The antibody Fv covers a helical stretch, the loop that follows it and the start of the next helix on an HTH luxR-type domain-containing protein from Brevundimonas. All structures and binding outcomes described here are predicted by computation, and none is measured. Residues are numbered sequentially along each chain, not by an antibody scheme.

Target: MRQTPPFPLPARALTHRQRQCLTLAAEGLTSARIGTALGLSPRTVDEHLADACNLLGVRTRIQAVARLTAALSDSPTPVSTPP

Starting design: VH: EVQLLESGGGLVQPGGSLRLSCAVSGITVSNYQMNWVRQAPGKGLEWIGIIFGNGRTDYATWAKGRFTISRDNSKNTVYLQMNSLRAEDTAVYYCARDSKGGYDLAAFDLWGQGTLVTVSS VL: DIQMTQSPSSVSASVGDRVTITCQSSPSVGEVVLSWYQQKPGKAPKLLIYEASKLQSGVPSRFSGSGSGTDFTLTISSLQPEDFATYYCGGLDSDGNPFTFGGGTKVEIK

In the starting model, heavy CDR1 and CDR2 meet target Asn54 and the Gly57–Arg59 segment. Heavy CDR3 reaches from target Ala50 and Asp51 to Arg61, while light CDR3 touches target Arg59 and Thr60. Each mutant is built on the best design so far and compared with it, and only favorable mutants are carried forward.

## Mutant 1: heavy 100

Glutamate in place of heavy Lys100 is computed to be strongly unfavorable. This CDR3 lysine rests against target Ala50 and Asp51 and forms a salt bridge with the aspartate. The mutant yields no reliable model of the complex, but exchanging attraction for repulsion between two acids is a likely cause.

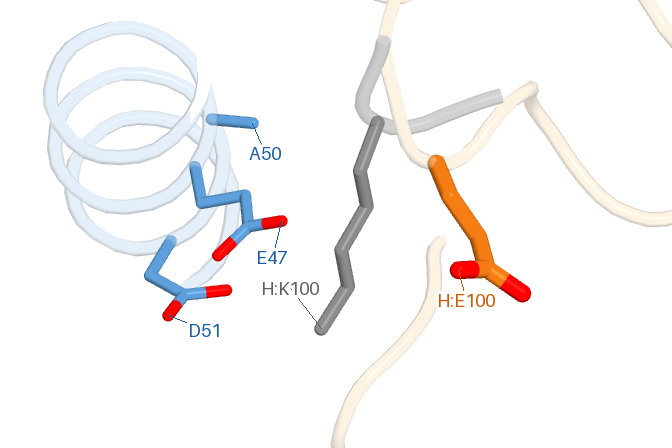
Glutamate (orange) in place of heavy Lys100 (gray), with target Glu47, Ala50 and Asp51 (blue). Each close-up shows one of several predicted models, with close polar atoms joined by dashes; some don't hold up in repeat predictions, and the text doesn't count them.

## Mutant 2: heavy 103

Histidine in place of heavy Tyr103, in CDR3, is computed to be about neutral. Both rings lie against target Arg61, and the backbone hydrogen bond to that residue persists. Histidine adds a side-chain hydrogen bond to it without evident benefit, and tyrosine stays.

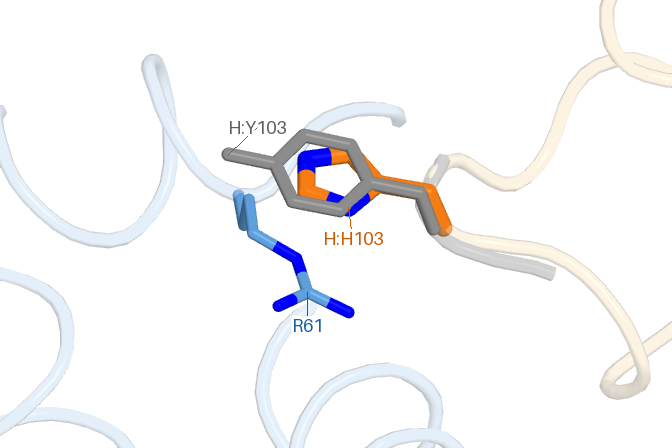
Histidine in place of heavy Tyr103, with target Arg61.

## Mutant 3: heavy 30, 50 and 102

Alanine in place of heavy Ser30, arginine in place of heavy Ile50 and histidine in place of heavy Gly102 are together computed to be strongly unfavorable. Beforehand, the serine backbone hydrogen-bonds to target Asn54, the isoleucine lies against target Arg59, and the glycine grazes target Asp46 and Arg61. Afterward, the antibody cannot be placed with confidence. Repulsion between the new arginine and target Arg59 is plausible, although no substitution is isolated.

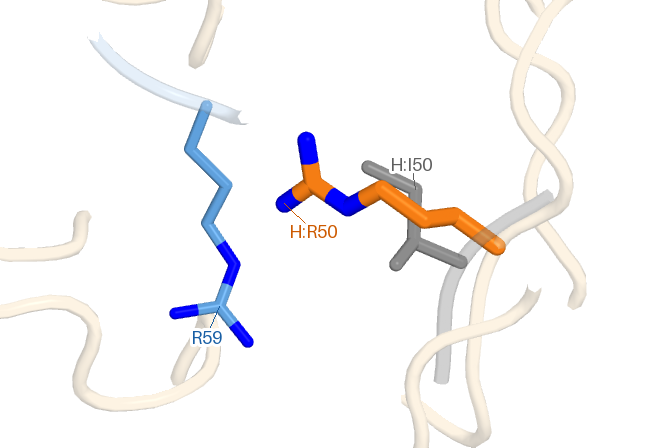
Arginine in place of heavy Ile50, with target Arg59.

## Mutant 4: heavy 54

With histidine in place of heavy Asn54, the computed outcome is strongly unfavorable. This CDR2 asparagine only skims target residues Asn54 through Gly57, and the mutant has no dependable binding geometry. Such light contacts do not explain so large a loss.

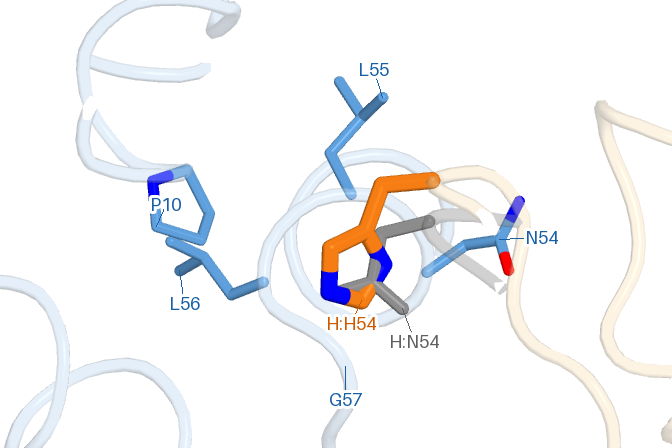
Histidine in place of heavy Asn54, with target Pro10 and Asn54 through Gly57.

## Mutant 5: heavy 50

Phenylalanine in place of heavy Ile50 is computed to be highly unfavorable. The CDR2 isoleucine sits against target Arg59, whereas the mutant gives no trustworthy complex. Both side chains are hydrophobic, which suggests that the larger, rigid ring does not fit.

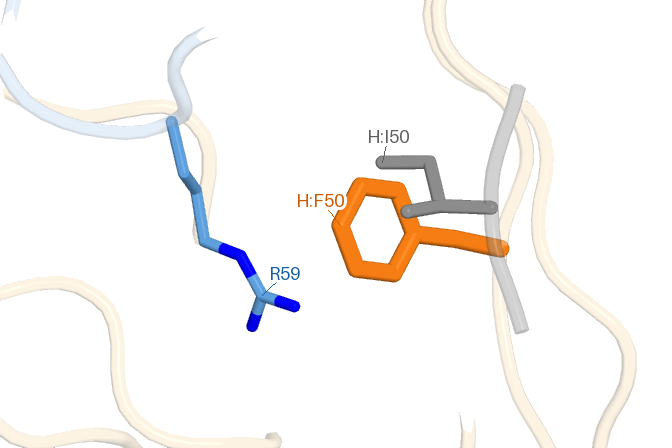
Phenylalanine in place of heavy Ile50, with target Arg59.

## Mutant 6: heavy 52 and 101, light 97

The combination of tyrosine in place of heavy Phe52, serine in place of heavy Gly101 and serine in place of light Asn97 is computed to be favorable. Tyrosine covers target Gly57, Val58 and Arg59 as phenylalanine does. Heavy position 101 gives up a glancing contact with target Asp46, and light position 97 has no persistent contact before or after. These contacts leave the gain unexplained. All three substitutions are carried forward.

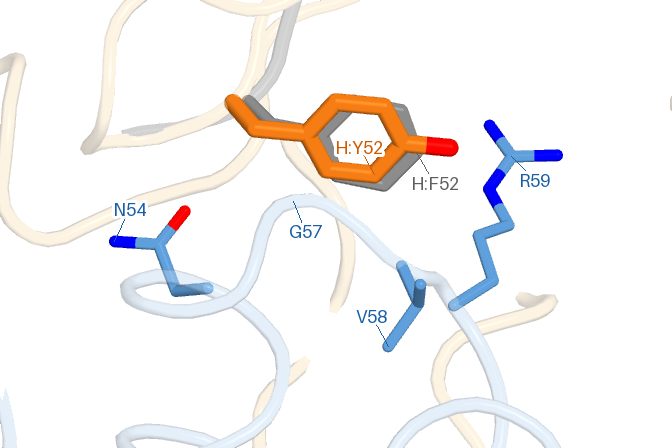
Tyrosine in place of heavy Phe52, with target Asn54, Gly57, Val58 and Arg59.

## Mutant 7: heavy 52

Threonine in place of heavy Tyr52 is computed to be unfavorable. The smaller side chain still touches target Gly57 but no longer covers Val58 and Arg59, and heavy Asn35 loses its hydrogen bond to that arginine. An aromatic ring probably supplies the breadth needed to span this loop.

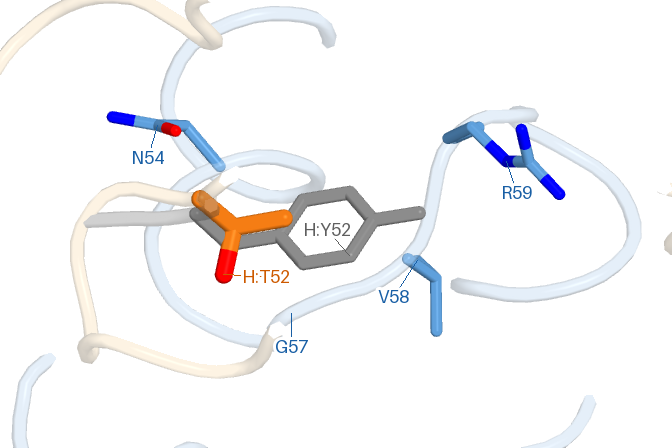
Threonine in place of heavy Tyr52, with target Asn54, Gly57, Val58 and Arg59.

## Mutant 8: heavy 35

For arginine in place of heavy Asn35, in CDR1, the computed effect is unfavorable. A hydrogen bond to target Arg59 gives way to marginal contact. Target Arg59 also loses its salt bridge with heavy Asp98 and a hydrogen bond with the heavy Leu105 backbone, perhaps displaced by the added bulk and positive charge. It gains heavy Asp58 and the light Gly96 backbone as partners, and the light Asp95 backbone bonds to target Gln63, but these apparently do not compensate.

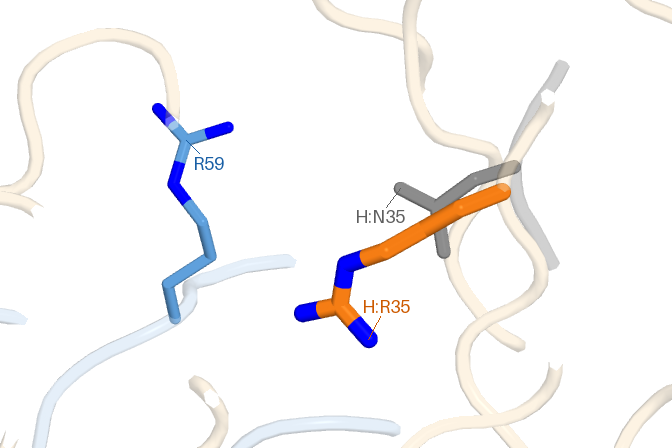
Arginine in place of heavy Asn35, with target Arg59.

## Mutant 9: light 95

Tyrosine in place of light Asp95 is computed to be favorable. The CDR3 aspartate only brushes target Ile62 and Gln63, whereas tyrosine settles against Ile62. The gain may reflect this packing, the removal of a charge beside a hydrophobic side chain, or both. The tyrosine joins the best design so far.

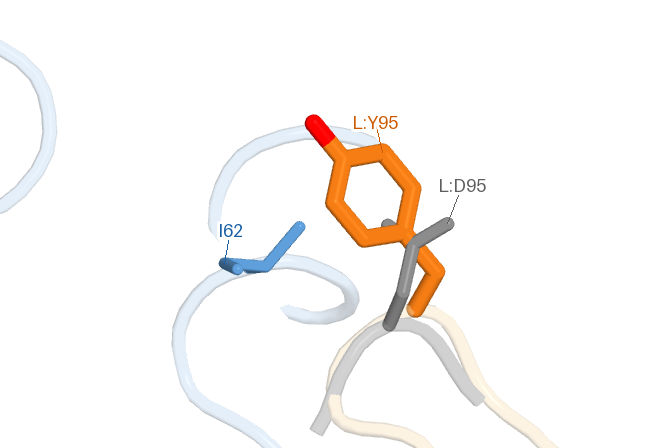
Tyrosine in place of light Asp95, with target Ile62.

## Mutant 10: heavy 31, 52 and 56

A mutant with aspartate in place of heavy Asn31, glutamine in place of heavy Tyr52 and histidine in place of heavy Arg56 is computed to be unfavorable. Aspartate preserves the backbone hydrogen bond to target Asn54. Glutamine touches and hydrogen-bonds to target Gly57 but leaves Val58 and Arg59. Histidine loses the arginine's bond to the target Gly57 backbone and its packing against target Arg67, while heavy Asn54 releases target Leu55. Reduced CDR2 coverage is a reasonable explanation, though the individual effects are unresolved.

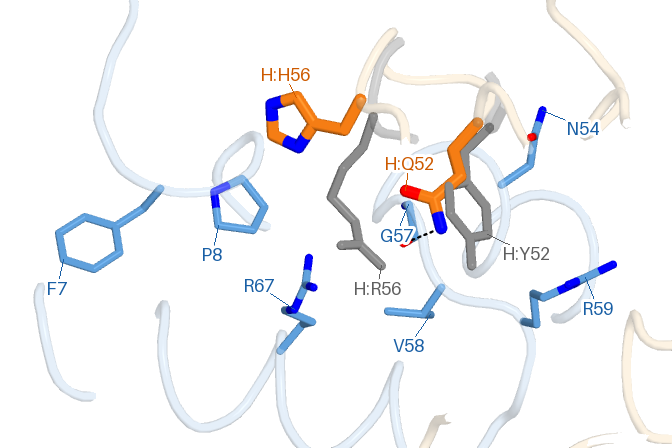
Glutamine in place of heavy Tyr52 and histidine in place of heavy Arg56, with target residues including Gly57, Val58, Arg59 and Arg67.

## Mutant 11: heavy 108

Isoleucine in place of heavy Phe108 is computed to make little difference. Either hydrophobic residue at this CDR3 position is only at the fringe of target Arg59. Phenylalanine is retained.

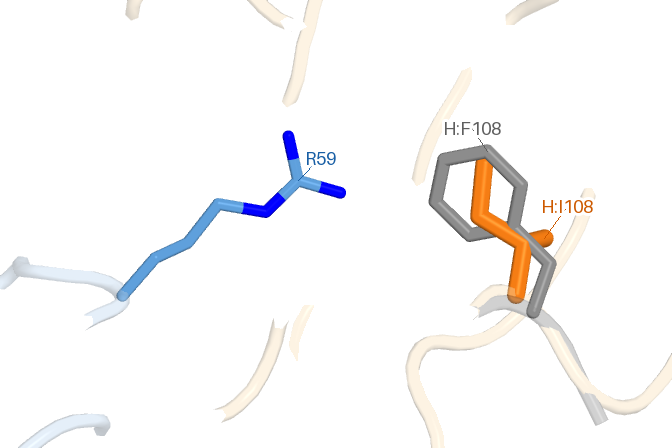
Isoleucine in place of heavy Phe108, with target Arg59.

## Mutant 12: heavy 33, light 29 and 95

Together, proline in place of heavy Gln33, aspartate in place of light Val29 and asparagine in place of light Tyr95 are computed to be favorable. Proline stays against target Asn54 but lacks glutamine's hydrogen bond to the target Val58 backbone. Light position 29 has no lasting target contact in either form, and light Asn95 only grazes target Ile62 and Gln63, giving up the tyrosine's packing. Elsewhere, heavy Lys100 gains packing against target Asp51, and heavy Arg56 loses it against target Arg67. These mixed changes do not clearly explain the gain. All three substitutions are kept.

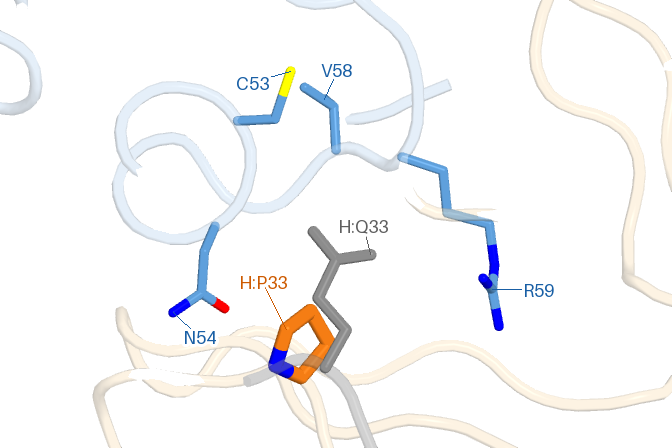
Proline in place of heavy Gln33, with target Cys53, Asn54, Val58 and Arg59.

## Mutant 13: heavy 32, 105 and 106

Arginine in place of heavy Tyr32, phenylalanine in place of heavy Leu105 and valine in place of heavy Ala106 are jointly computed to be unfavorable. Heavy position 32 remains peripheral to target Asn54. Leucine fits against target Ala50, Cys53, Asn54 and Arg59, whereas phenylalanine shifts to target Leu49, Ala50 and Cys53, and its backbone no longer bonds to the Arg59 side chain. Valine gains packing against that arginine, while heavy Lys100 loses packing against target Asp51. The larger residues may disturb the seating of CDR3.

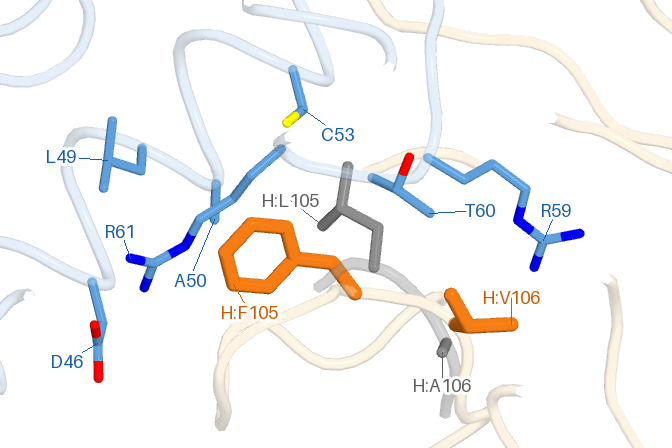
Phenylalanine in place of heavy Leu105 and valine in place of heavy Ala106, with target residues including Leu49, Ala50, Cys53 and Arg59.

## Mutant 14: heavy 103

On the current background, histidine in place of heavy Tyr103 is again computed to be roughly neutral. Ring packing against target Arg61 survives while the backbone hydrogen bond disappears, suggesting that this bond contributes little. Tyrosine remains.

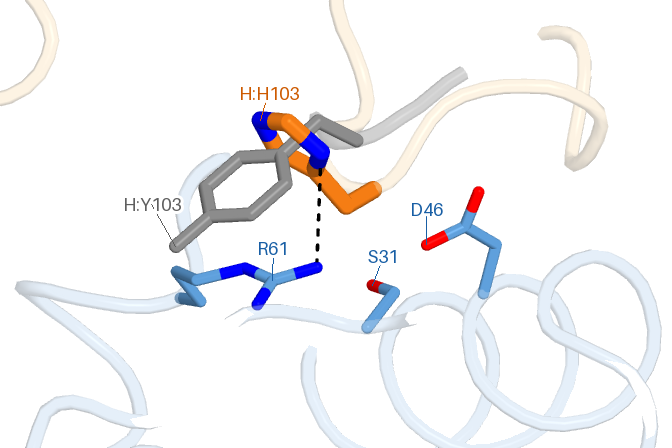
Histidine in place of heavy Tyr103, with target Ser31, Asp46 and Arg61.

## Mutant 15: heavy 108, light 96 and 99

With glycine in place of heavy Phe108, serine in place of light Gly96 and leucine in place of light Phe99, the result is computed to be unfavorable. Heavy position 108 loses its faint contact with target Arg59, and light positions 96 and 99 still only skim target Gln63 and Arg59, respectively. The light Asn95 backbone gains a hydrogen bond to target Gln63, but the heavy Leu105 backbone loses one to target Arg59, and heavy Lys100 loses packing against target Asp51. Removing the rings may weaken the support beneath the binding loops.

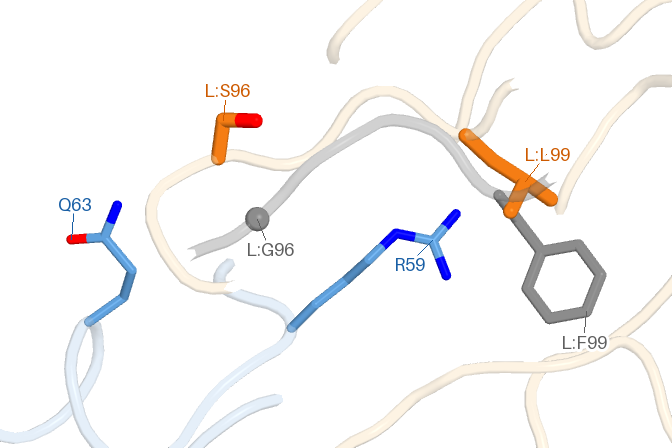
Serine in place of light Gly96 and leucine in place of light Phe99, with target Arg59 and Gln63.

## Mutant 16: heavy 33, 98 and 104

Combining glutamine in place of heavy Pro33, glutamate in place of heavy Asp98 and asparagine in place of heavy Asp104 is computed to be strongly unfavorable. Glutamine restores the hydrogen bond to the target Val58 backbone, glutamate keeps the salt bridge to target Arg59 and adds packing, and asparagine preserves the contacts with target Thr60 and Arg61. The heavy Leu105 backbone loses its bond to the target Arg59 side chain, which the longer acid might reposition. The contacts hardly account for the size of the loss.

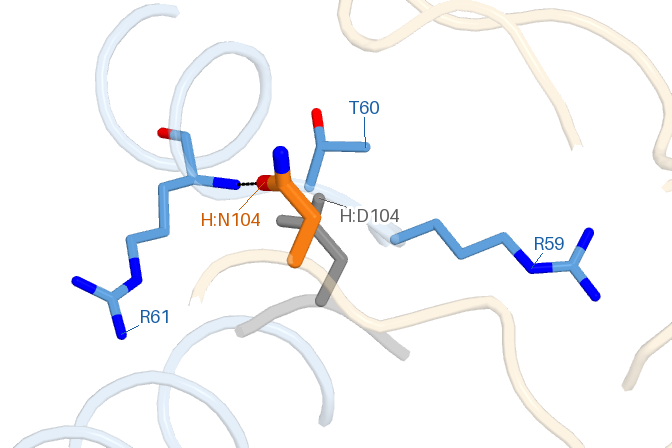
Asparagine in place of heavy Asp104, with target Arg59, Thr60 and Arg61.

## Mutant 17: heavy 100

Isoleucine in place of heavy Lys100 is computed to be unfavorable. Contact with target Ala50 persists, but the packing and salt bridge with target Asp51 vanish, as does the heavy Tyr103 backbone bond to target Arg61. Alongside the larger loss with glutamate, this suggests a preference for positive charge here.

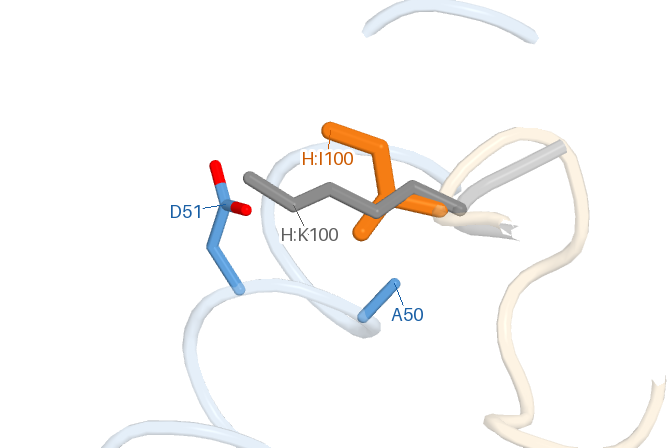
Isoleucine in place of heavy Lys100, with target Ala50 and Asp51.

## The resulting design and the target's preferences

Mutant 12 is the best overall and is computed to be far more favorable than the start, with a confidently predicted interface. It carries heavy Pro33, Tyr52 and Ser101 and light Asp29, Asn95 and Ser97.

Final design: VH: EVQLLESGGGLVQPGGSLRLSCAVSGITVSNYPMNWVRQAPGKGLEWIGIIYGNGRTDYATWAKGRFTISRDNSKNTVYLQMNSLRAEDTAVYYCARDSKSGYDLAAFDLWGQGTLVTVSS VL: DIQMTQSPSSVSASVGDRVTITCQSSPSDGEVVLSWYQQKPGKAPKLLIYEASKLQSGVPSRFSGSGSGTDFTLTISSLQPEDFATYYCGGLDSNGSPFTFGGGTKVEIK

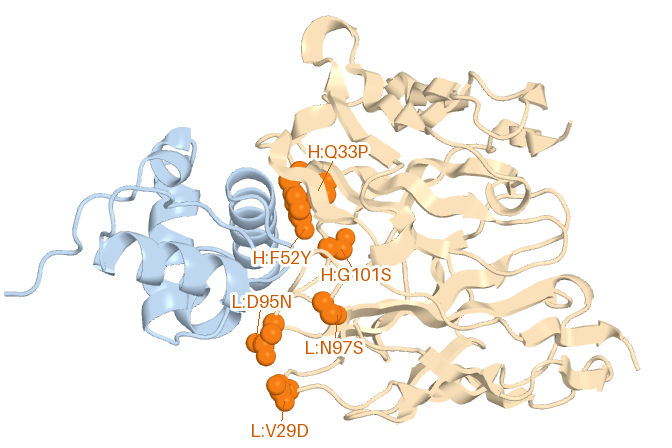
The final complex, with the target pale blue, the antibody pale orange and side chains that differ from the start as orange spheres.

The predictions favor a binder that surrounds target Arg59 with an aspartate at heavy 98, a small neutral hydrogen-bonding residue at heavy 35, and aliphatic side chains at heavy 50, heavy 105 and light 92. They also favor an aromatic ring at heavy 52 across target Gly57–Arg59 and a positive charge at heavy 100 facing target Asp51. The backbones of heavy 30, 31 and 53 hold target Asn54, while heavy 103 and 104 cover target Thr60 and Arg61. Tyrosine and histidine serve about equally at heavy 103, and an uncharged residue appears to suit light 95, near target Ile62.

The predictions disfavor added bulk or positive charge at heavy 35 and 50, loss of the ring at heavy 52, histidine at heavy 54, and removal or reversal of the charge at heavy 100. Several unfavorable mutants also lose the bond between the heavy Leu105 backbone and the target Arg59 side chain, so that geometry appears worth preserving.